Point mutations in a minibinder modeled against a cyanobacterial IS200/IS605 family transposase

The starting design was a 93-residue minibinder that lay against its target, an IS200/IS605 family transposase from Cyanobacteriota, mainly through its first helix and first strand. All structures were computed, and the effects on binding are predictions that no experiment has checked.

Target sequence: MKYSLNKGRSCVYKISLHLVFVTKYRKCAITPEMLEVMEECMGSICEGMECQLEEFNGEADHVHLLVDLSPKVAPSVLVNSLKSVSSRKMRQQFGKHLSQFYWGKPQFWSKAYCAVSTGGAPMRVVKRYIQNQDTPLAPPNHRFGRGMRG

Starting binder sequence: MKKVREEKIAVLEMFEILLKSGRPSAADLYLPKEYFSPSDRAELIEKLESLGLTVEVEFEDDDYIIFHIENFDNREKQLEVLREIIRSLREER

The predicted pose of the binder on its target:
């Protein structure tokens, strides 16, 4: 098991995402029981996308994640999945509790978020690297891109 | 609305968490345009720049404006100022 697995593009550089999600309107809607279910849910989402949830911490109005990102996954795709799936899970399992905060509407997370690569690469470099892996014939050449400098 | 103030505080608290981590040299802030008028964005950016951070527009679409933020050079001082800004915003009425 050596060289053939690596032709699947083992990432040359490690990508760790630091993510912070805050509840919509900063409602203190998250209970300790919800945090337990949420950590399991977030971990499963990451595993299903070949990522790994390394750290999960939460309070009543926010959560903090450290995720080891698969090089095959765009960061925004992971974040969208983490938010949408966990929001649905919370509404399905704790809907009665959440109705007092959001009146049954499909709301849970604030739309704003920060995403930071803790592996040392800026997010725009990570995104470009992933895009180049999806472009079979376009090596690092300045033909692409718009705001290309050149 | 008062909800804009809460969203501003949420953004600033995200930066408090990032600064305390000691790791990032840059961050991408995804700011929803629905909650932040141009003047709200300018005010928030002014507060971030008062910390010594460099803030530039990276991208904008119909839903989000994305700022690339750098210059996390003096984290301890930046944290002190940031916490004061957050406290001040929470005390406004």
């Amino acid at each position: 098991m050596k060289y053939s697995l690596n032709k699947g593009r083992s990432c040359v550089y490690k990508i760790s995402l630091h993510l912070v999600f805050v509840t919509k309107y900063r409602k203190c809607a998250i209970t300790p029981e919800m945090l337990e279910v949420m950590e399991e849910c977030m971990g499963s989402i990451c595993e299903g996308m070949e990522c790994q949830l390394e750290e999960f911490n939460g309070e009543a109005d926010h959560v903090h994640l450290l995720v080891d990102l698969s090089p095959k996954v765009a960061p925004s795709v992971l974040v969208n999945s983490l938010k949408s799936v966990s929001s649905r899970k919370m509404r399905q399992q704790f809907g009665k509790h959440l109705s007092q905060f959001y009146w049954g509407k499909p709301q849970f997370w604030s739309k704003a978020y920060c995403a930071v690569s803790t592996g040392g690469a800026p997010m725009r470099v990570v995104k470009r690297y992933i895009q180049n892996q999806d472009t079979p014939l376009a090596p690092p050449n300045h033909r692409f891109g718009r705001g290309m400098r050149g | 609305m008062k909800k804009v103030r809460e969203e501003k505080i949420a953004v600033l608290e995200m930066f408090e968490i990032l600064l305390k981590s000691g790791r990032p040299s840059a961050a991408d802030l995804y700011l929803p345009k629905e909650y932040f008028s141009p003047s709200d964005r300018a005010e928030l950016i002014e507060k971030l720049e008062s910390l010594g951070l460099t803030v530039e527009v990276e991208f904008e679409d119909d839903d989000y404006i994305i700022f690339h933020i750098e210059n996390f050079d003096n984290r301890e001082k930046q944290l002190e100022v940031l916490r004061e800004i957050i406290r001040s915003l929470r005390e406004e009425r």

On the binder's first helix, M14, F15, I17 and L18 covered a largely hydrophobic target surface that included V20, V22 and C114. Binder D28 and Y30 paired with the target strand through backbone hydrogen bonds to A115 and Y113. Toward the edges, binder E13 and E34 formed salt bridges with target R26 and K111, respectively. Each variant was made from, and compared with, the best design at that point, called the working design.

Variant 1. The mutation was Y to D at position 35, in a binder loop where the tyrosine only grazed target K24. The result was a predicted gain, and this variant became the working design. D35 formed a salt bridge with K24, while binder E7 gained contacts with target K24 and the backbone of Y25. An acid probably suited this lysine-bearing edge better than an aromatic ring.

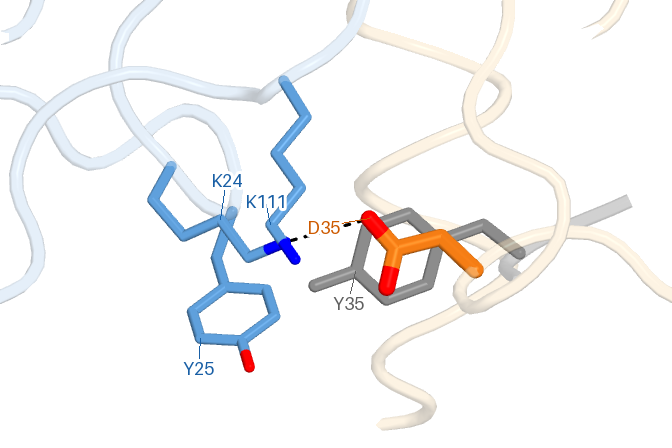
Y to D at binder position 35 near target K24, Y25 and K111, with the old side chain gray, the new one orange and target residues blue. In every panel, a dashed line is a polar contact in that particular model; the description keeps to bonds found in a majority of the models.

Variant 2. P to L at position 24 was combined with Y to K at position 64. The loop proline rested on target V116, and the tyrosine lay against target K111 and hydrogen-bonded to its backbone. The variant scored below the working design and was dropped. L24 still touched V116, but K64 made no lasting contact. Losing the tyrosine's hold on K111 may have mattered, although a more flexible loop could also have contributed.

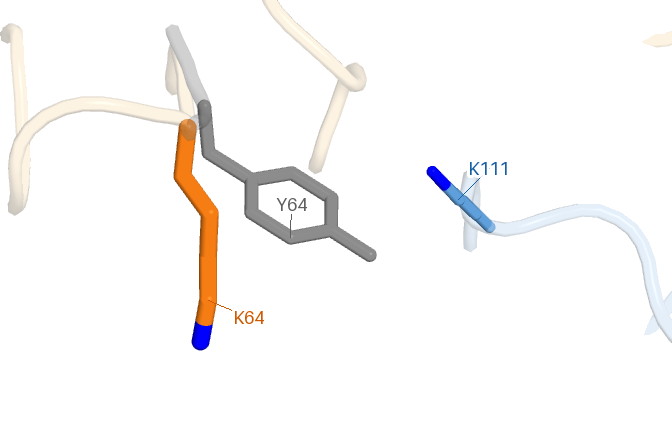
Y to K at binder position 64, with target K111.

Variant 3. The mutations were D to K at position 28 and E to W at position 34. Besides pairing with the backbone of target A115, D28 formed a salt bridge with target K127, and E34 formed one with target K111. A predicted loss followed, and neither was kept. The backbone pairing survived, but both salt bridges disappeared and the binder shifted. Removing acids beside target lysines, and adding a positive charge there, plausibly spoiled the electrostatic match.

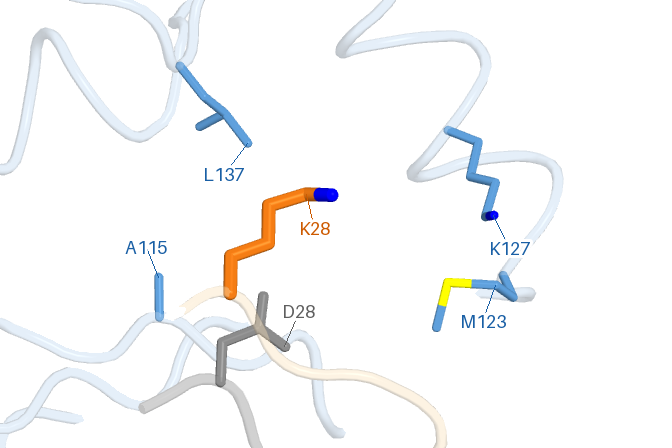
D to K at binder position 28, with target A115, M123 and K127.

Variant 4. K to E at position 3 altered a residue near the binder's N terminus that leaned on target Y25. The variant scored level with the working design, which was retained. E3 leaned on the same ring, suggesting that this contact depended little on charge.

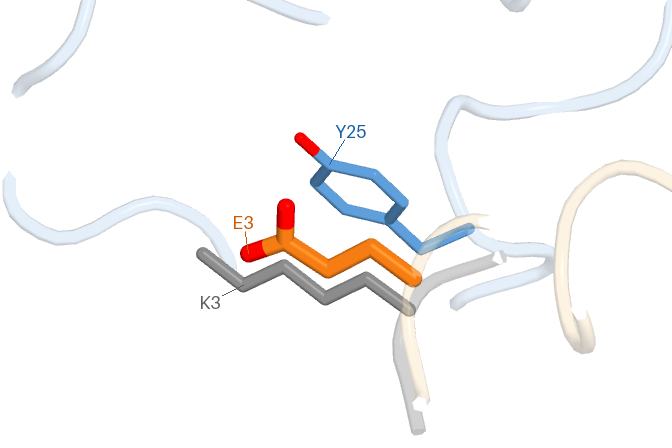
K to E at binder position 3, with target Y25.

Variant 5. K to R at position 2 accompanied E to N at position 7. K2 had no persistent target contact, whereas E7, on the first helix, lay against target K24 and Y25 and hydrogen-bonded to S110 and the Y25 backbone. The pair brought a predicted loss and was discarded. Neither new residue engaged the target, and the binder moved. The shorter, neutral asparagine probably could not replace the glutamate, though it was not tested alone.

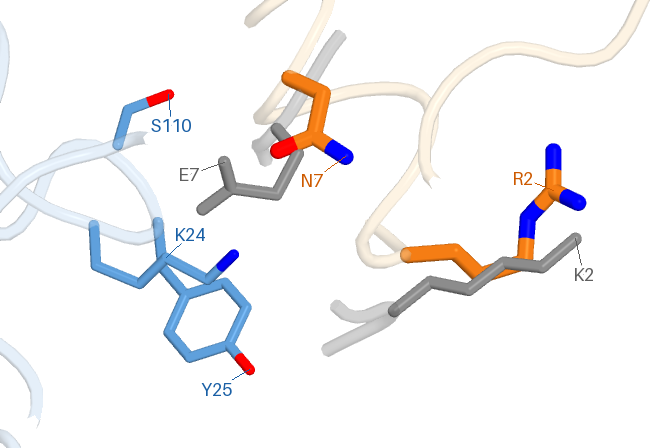
E to N at binder position 7 and K to R at position 2, with target K24, Y25 and S110.

Variant 6. The first helix received I to L at position 9 and E to R at position 13. Both original residues touched target R26; E13 formed a salt bridge with it but also sat near the like-charged target D61. This variant scored far above the working design and replaced it. R13 formed salt bridges with target E59 and D61 and lay along V22 and R26, while L9 only brushed R26. Turning repulsion from D61 into attraction probably outweighed the new proximity of like-charged arginines, although the leucine's share was not isolated.

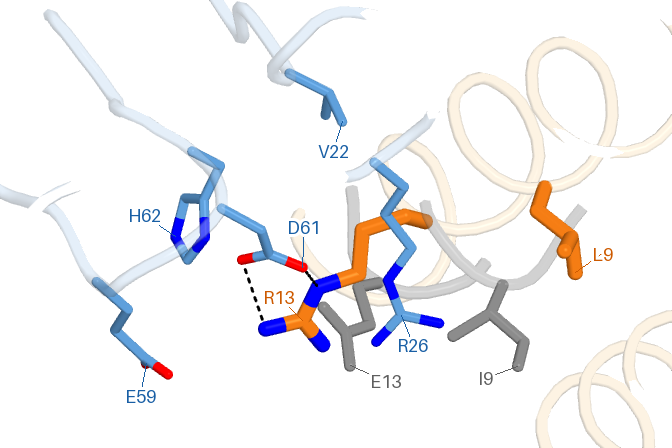
E to R at binder position 13 and I to L at position 9, with target V22, R26, E59 and D61.

Variant 7. P to V at position 32 changed a residue in the binder's first strand that sat against target K111 and A112. The predicted loss was large, so the proline stayed. V32 touched K111 but not A112, and binder Y64 lost its hydrogen bond to the K111 backbone. The proline ring likely supplied both a close fit and a backbone shape that positioned its neighbors.

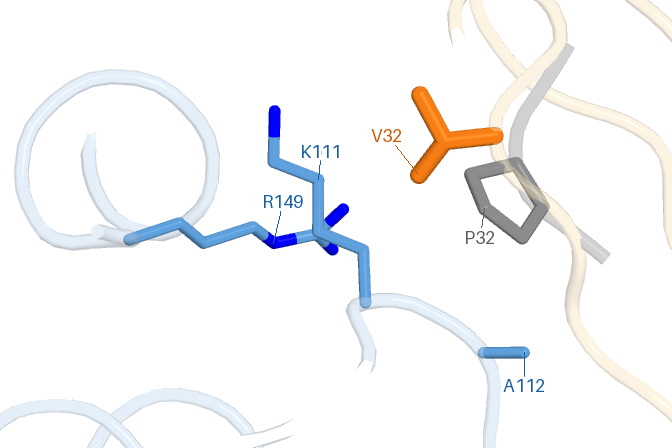
P to V at binder position 32, with target K111 and A112.

Variant 8. The mutation was F to R at position 59, a site on the second strand with no regular target contact. Predicted binding was essentially unchanged, and the mutation was not adopted. R59 only skimmed target K127, consistent with a position at the margin of the interface.

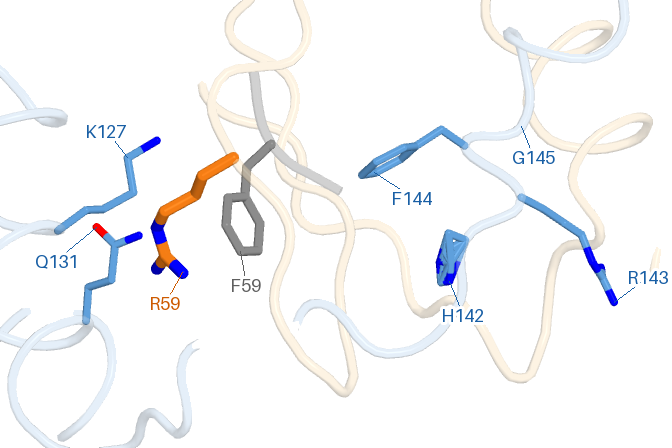
F to R at binder position 59, with target residues including K127 and Q131.

Variant 9. A to S at position 26 was paired with E to L at position 60. The loop alanine lightly touched target V116, and the glutamate had no stable contact. The variant scored below the working design and was set aside. S26 brushed target V116 and P122, L60 stayed clear of the target, and binder R13 lost its packing against target V22 and D61. Contacts at the mutated sites did not explain the loss.

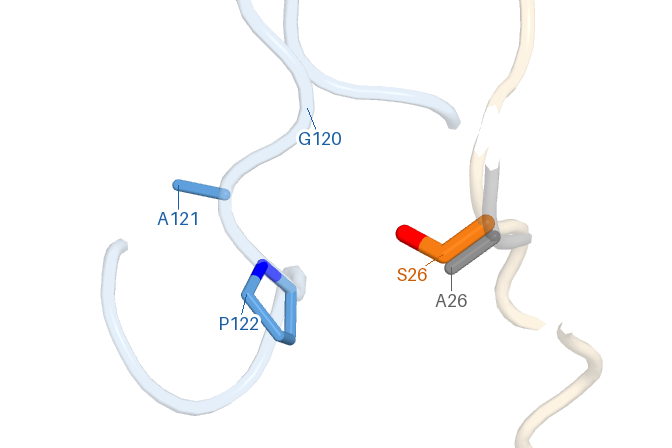
A to S at binder position 26, with target G120, A121 and P122.

Variant 10. The mutations were E to D at position 7 and L to G at position 29. E7 held target K24, Y25 and S110, by now including a salt bridge to K24, while L29 rested on target C114. A large predicted loss left the working design in place. D7 lost the glutamate's contacts, G29 hardly reached target Y113 and C114, and the binder was displaced. Aspartate may have been too short despite its charge, and glycine may have both removed hydrophobic packing and loosened the pairing strand.

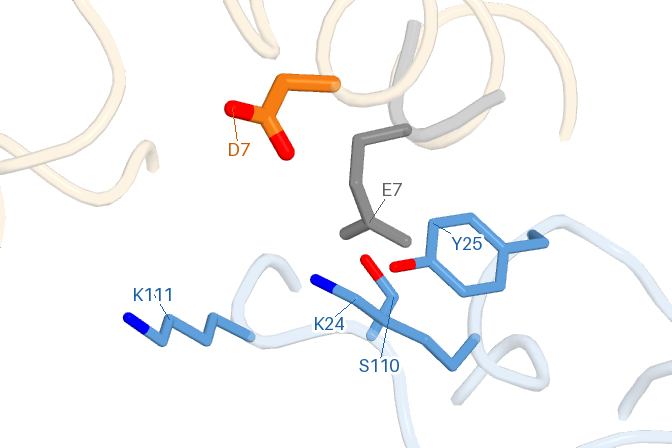
E to D at binder position 7, with target K24, Y25 and S110.

Variant 11. A to E at position 10 came with E to D at position 34. The helix alanine touched target V22, and the loop glutamate formed a salt bridge with target K111. The combination gave a predicted gain and became the working design. E10 packed against target K24, Y25 and S110, with a salt bridge to K24 and hydrogen bonds to S110 and the Y25 backbone, largely taking over from binder E7. D34 made no lasting contact, but binder D35 now paired with K111, and binder E6 with target R26. Position 10 may have offered a better approach to this polar site, though the mutations were not separated.

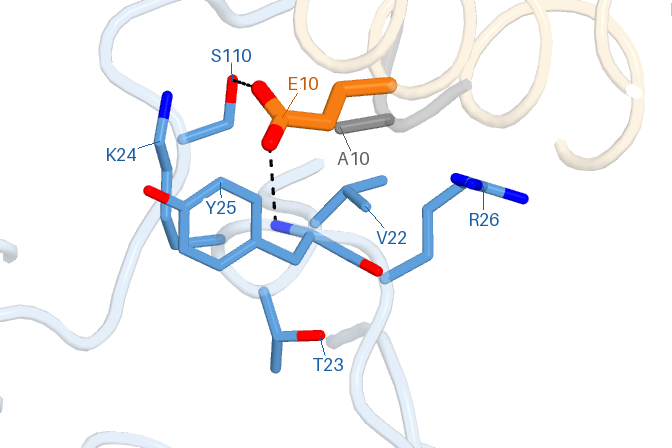
A to E at binder position 10, with target V22, K24, Y25 and S110.

Variant 12. E to W at position 10 was made together with H to A at position 68. E10 was bonded to target K24, Y25 and S110, and H68, on the third strand, rested on target P122. The variant scored far below the working design and was rejected. W10 lay against target V22 and R26 instead, A68 lost contact, and the binder changed position. The bulky indole probably could not stand in for the glutamate's polar network, and uncovering P122 may have added to the cost.

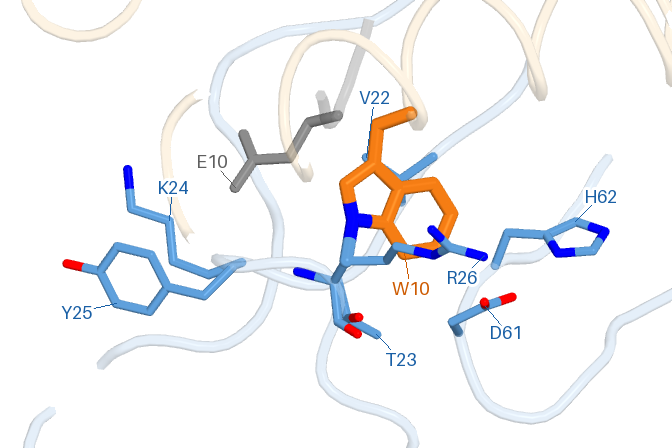
E to W at binder position 10, with target V22, K24, Y25 and R26.

Variant 13. The second strand received E to N at position 58 and F to Q at position 59. E58 touched target P122 and held R124 through a salt bridge and a hydrogen bond involving the backbone, while F59 grazed R124. There was no appreciable predicted change, and the working design stood. Neither new residue kept a target contact, so these peripheral interactions apparently contributed little.

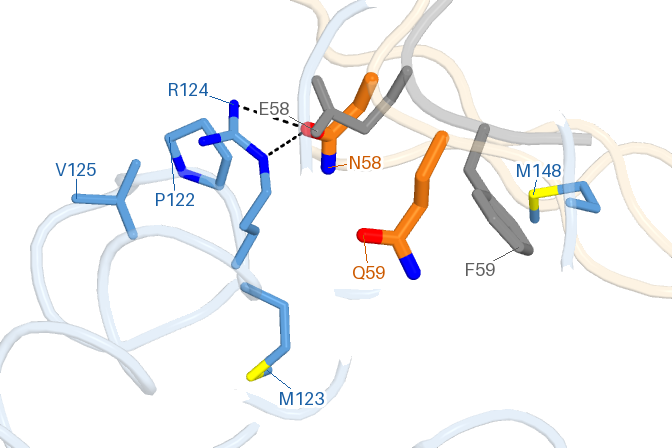
E to N at binder position 58 and F to Q at position 59, with target P122, M123 and R124.

Variant 14. M to W at position 14 was combined with R to W at position 90. M14 nestled among target V20, V22, A112, Y113 and C114, and R90, on the third helix, sat near the like-charged target R26. The outcome was a large predicted loss, and both were dropped. W14 kept the methionine's partners and hydrogen-bonded to the V20 backbone, while W90 scarcely touched R26. However, binder F15, I17 and L18 lost contacts with target C114, H64 and V20, respectively. The larger ring at position 14 may have propped the helix away from the target, although an effect of W90 could not be excluded.

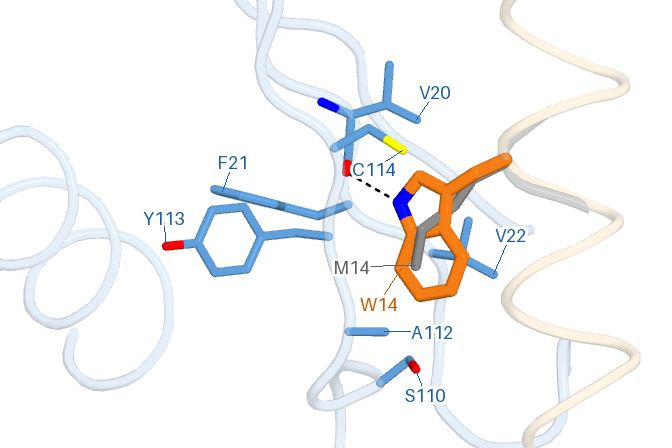
M to W at binder position 14, with target V20, V22, A112, Y113 and C114.

Variant 15. The mutations were R to K at position 13 and L to A at position 29. R13 lay on target V22 and R26 and formed a salt bridge with D61, and L29 touched target C114. The variant scored below the working design and was not carried forward. K13 preserved the arginine's contacts, but A29 only grazed target Y113 and C114, and binder F15 and L18 lost some packing. Thinner hydrophobic coverage was the likelier cause, in line with variant 10, though neither variant changed position 29 alone.

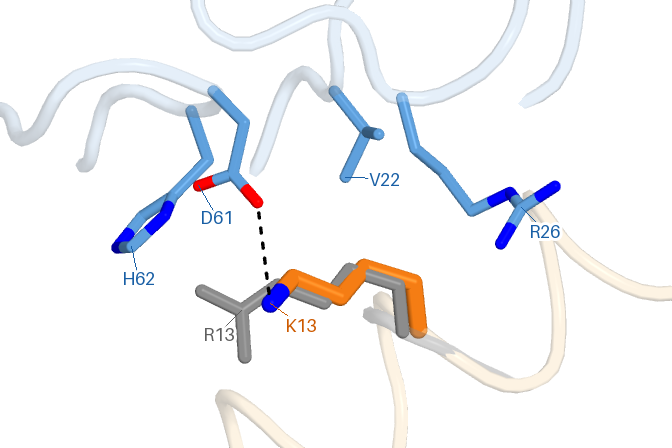
R to K at binder position 13, with target V22, R26 and D61.

Variant 16. R to S at position 23 accompanied H to F at position 68. The loop arginine touched target H18 and formed a salt bridge with E55, and the histidine rested on target P122. The variant scored about even with the working design and did not replace it. S23 lost the arginine's contacts, while F68 still covered P122. The salt bridge seemed dispensable and either ring adequate, unless opposing effects canceled.

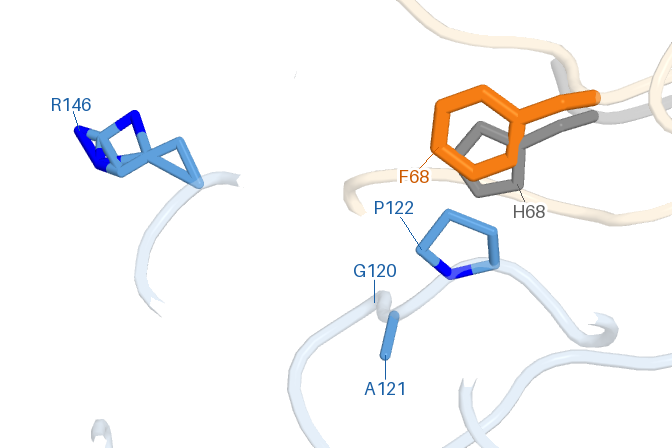
H to F at binder position 68, with target G120, A121 and P122.

The best design overall was variant 11, which scored far above the starting design and had a confidently predicted interface. It carried I to L at position 9, A to E at position 10, E to R at position 13, E to D at position 34 and Y to D at position 35.

Final binder sequence: MKKVREEKLEVLRMFEILLKSGRPSAADLYLPKDDFSPSDRAELIEKLESLGLTVEVEFEDDDYIIFHIENFDNREKQLEVLREIIRSLREER

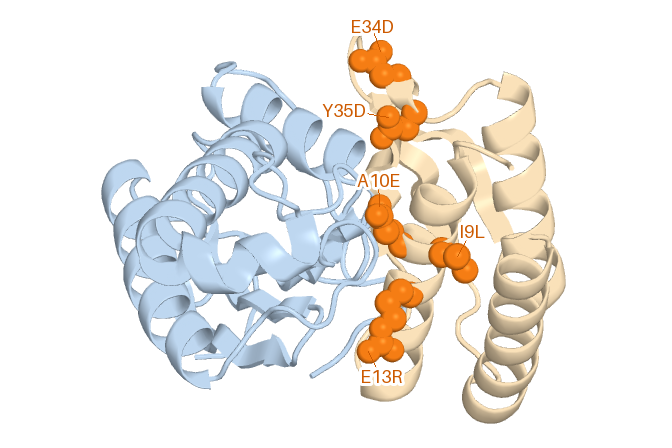
The final complex, with the target pale blue, the binder pale orange and side chains that differ from the start shown as orange spheres.

The predictions favored a closely fitted hydrophobic center: binder M14, F15, I17, L18 and L29 over the target surface around V20, V22 and C114, beside backbone pairing from binder D28 and Y30. Proline was preferred at binder position 32, against target K111 and A112, and variants retaining the nearby binder Y64 fared better than the one replacing it. Around this center, the models favored matched charges, with glutamates at binder positions 7 and 10 for the site formed by target K24, Y25 and S110, an acid at binder position 35 near target K24 and K111, and a long basic side chain at binder position 13 facing target D61. Binder positions 3, 23, 58 and 59 appeared tolerant.

Valine at binder position 32 was the clearest change to avoid. Evidence from paired mutations also argued against tryptophan at positions 10 or 14, shorter side chains at positions 7 or 29, and lysine at positions 28 or 64.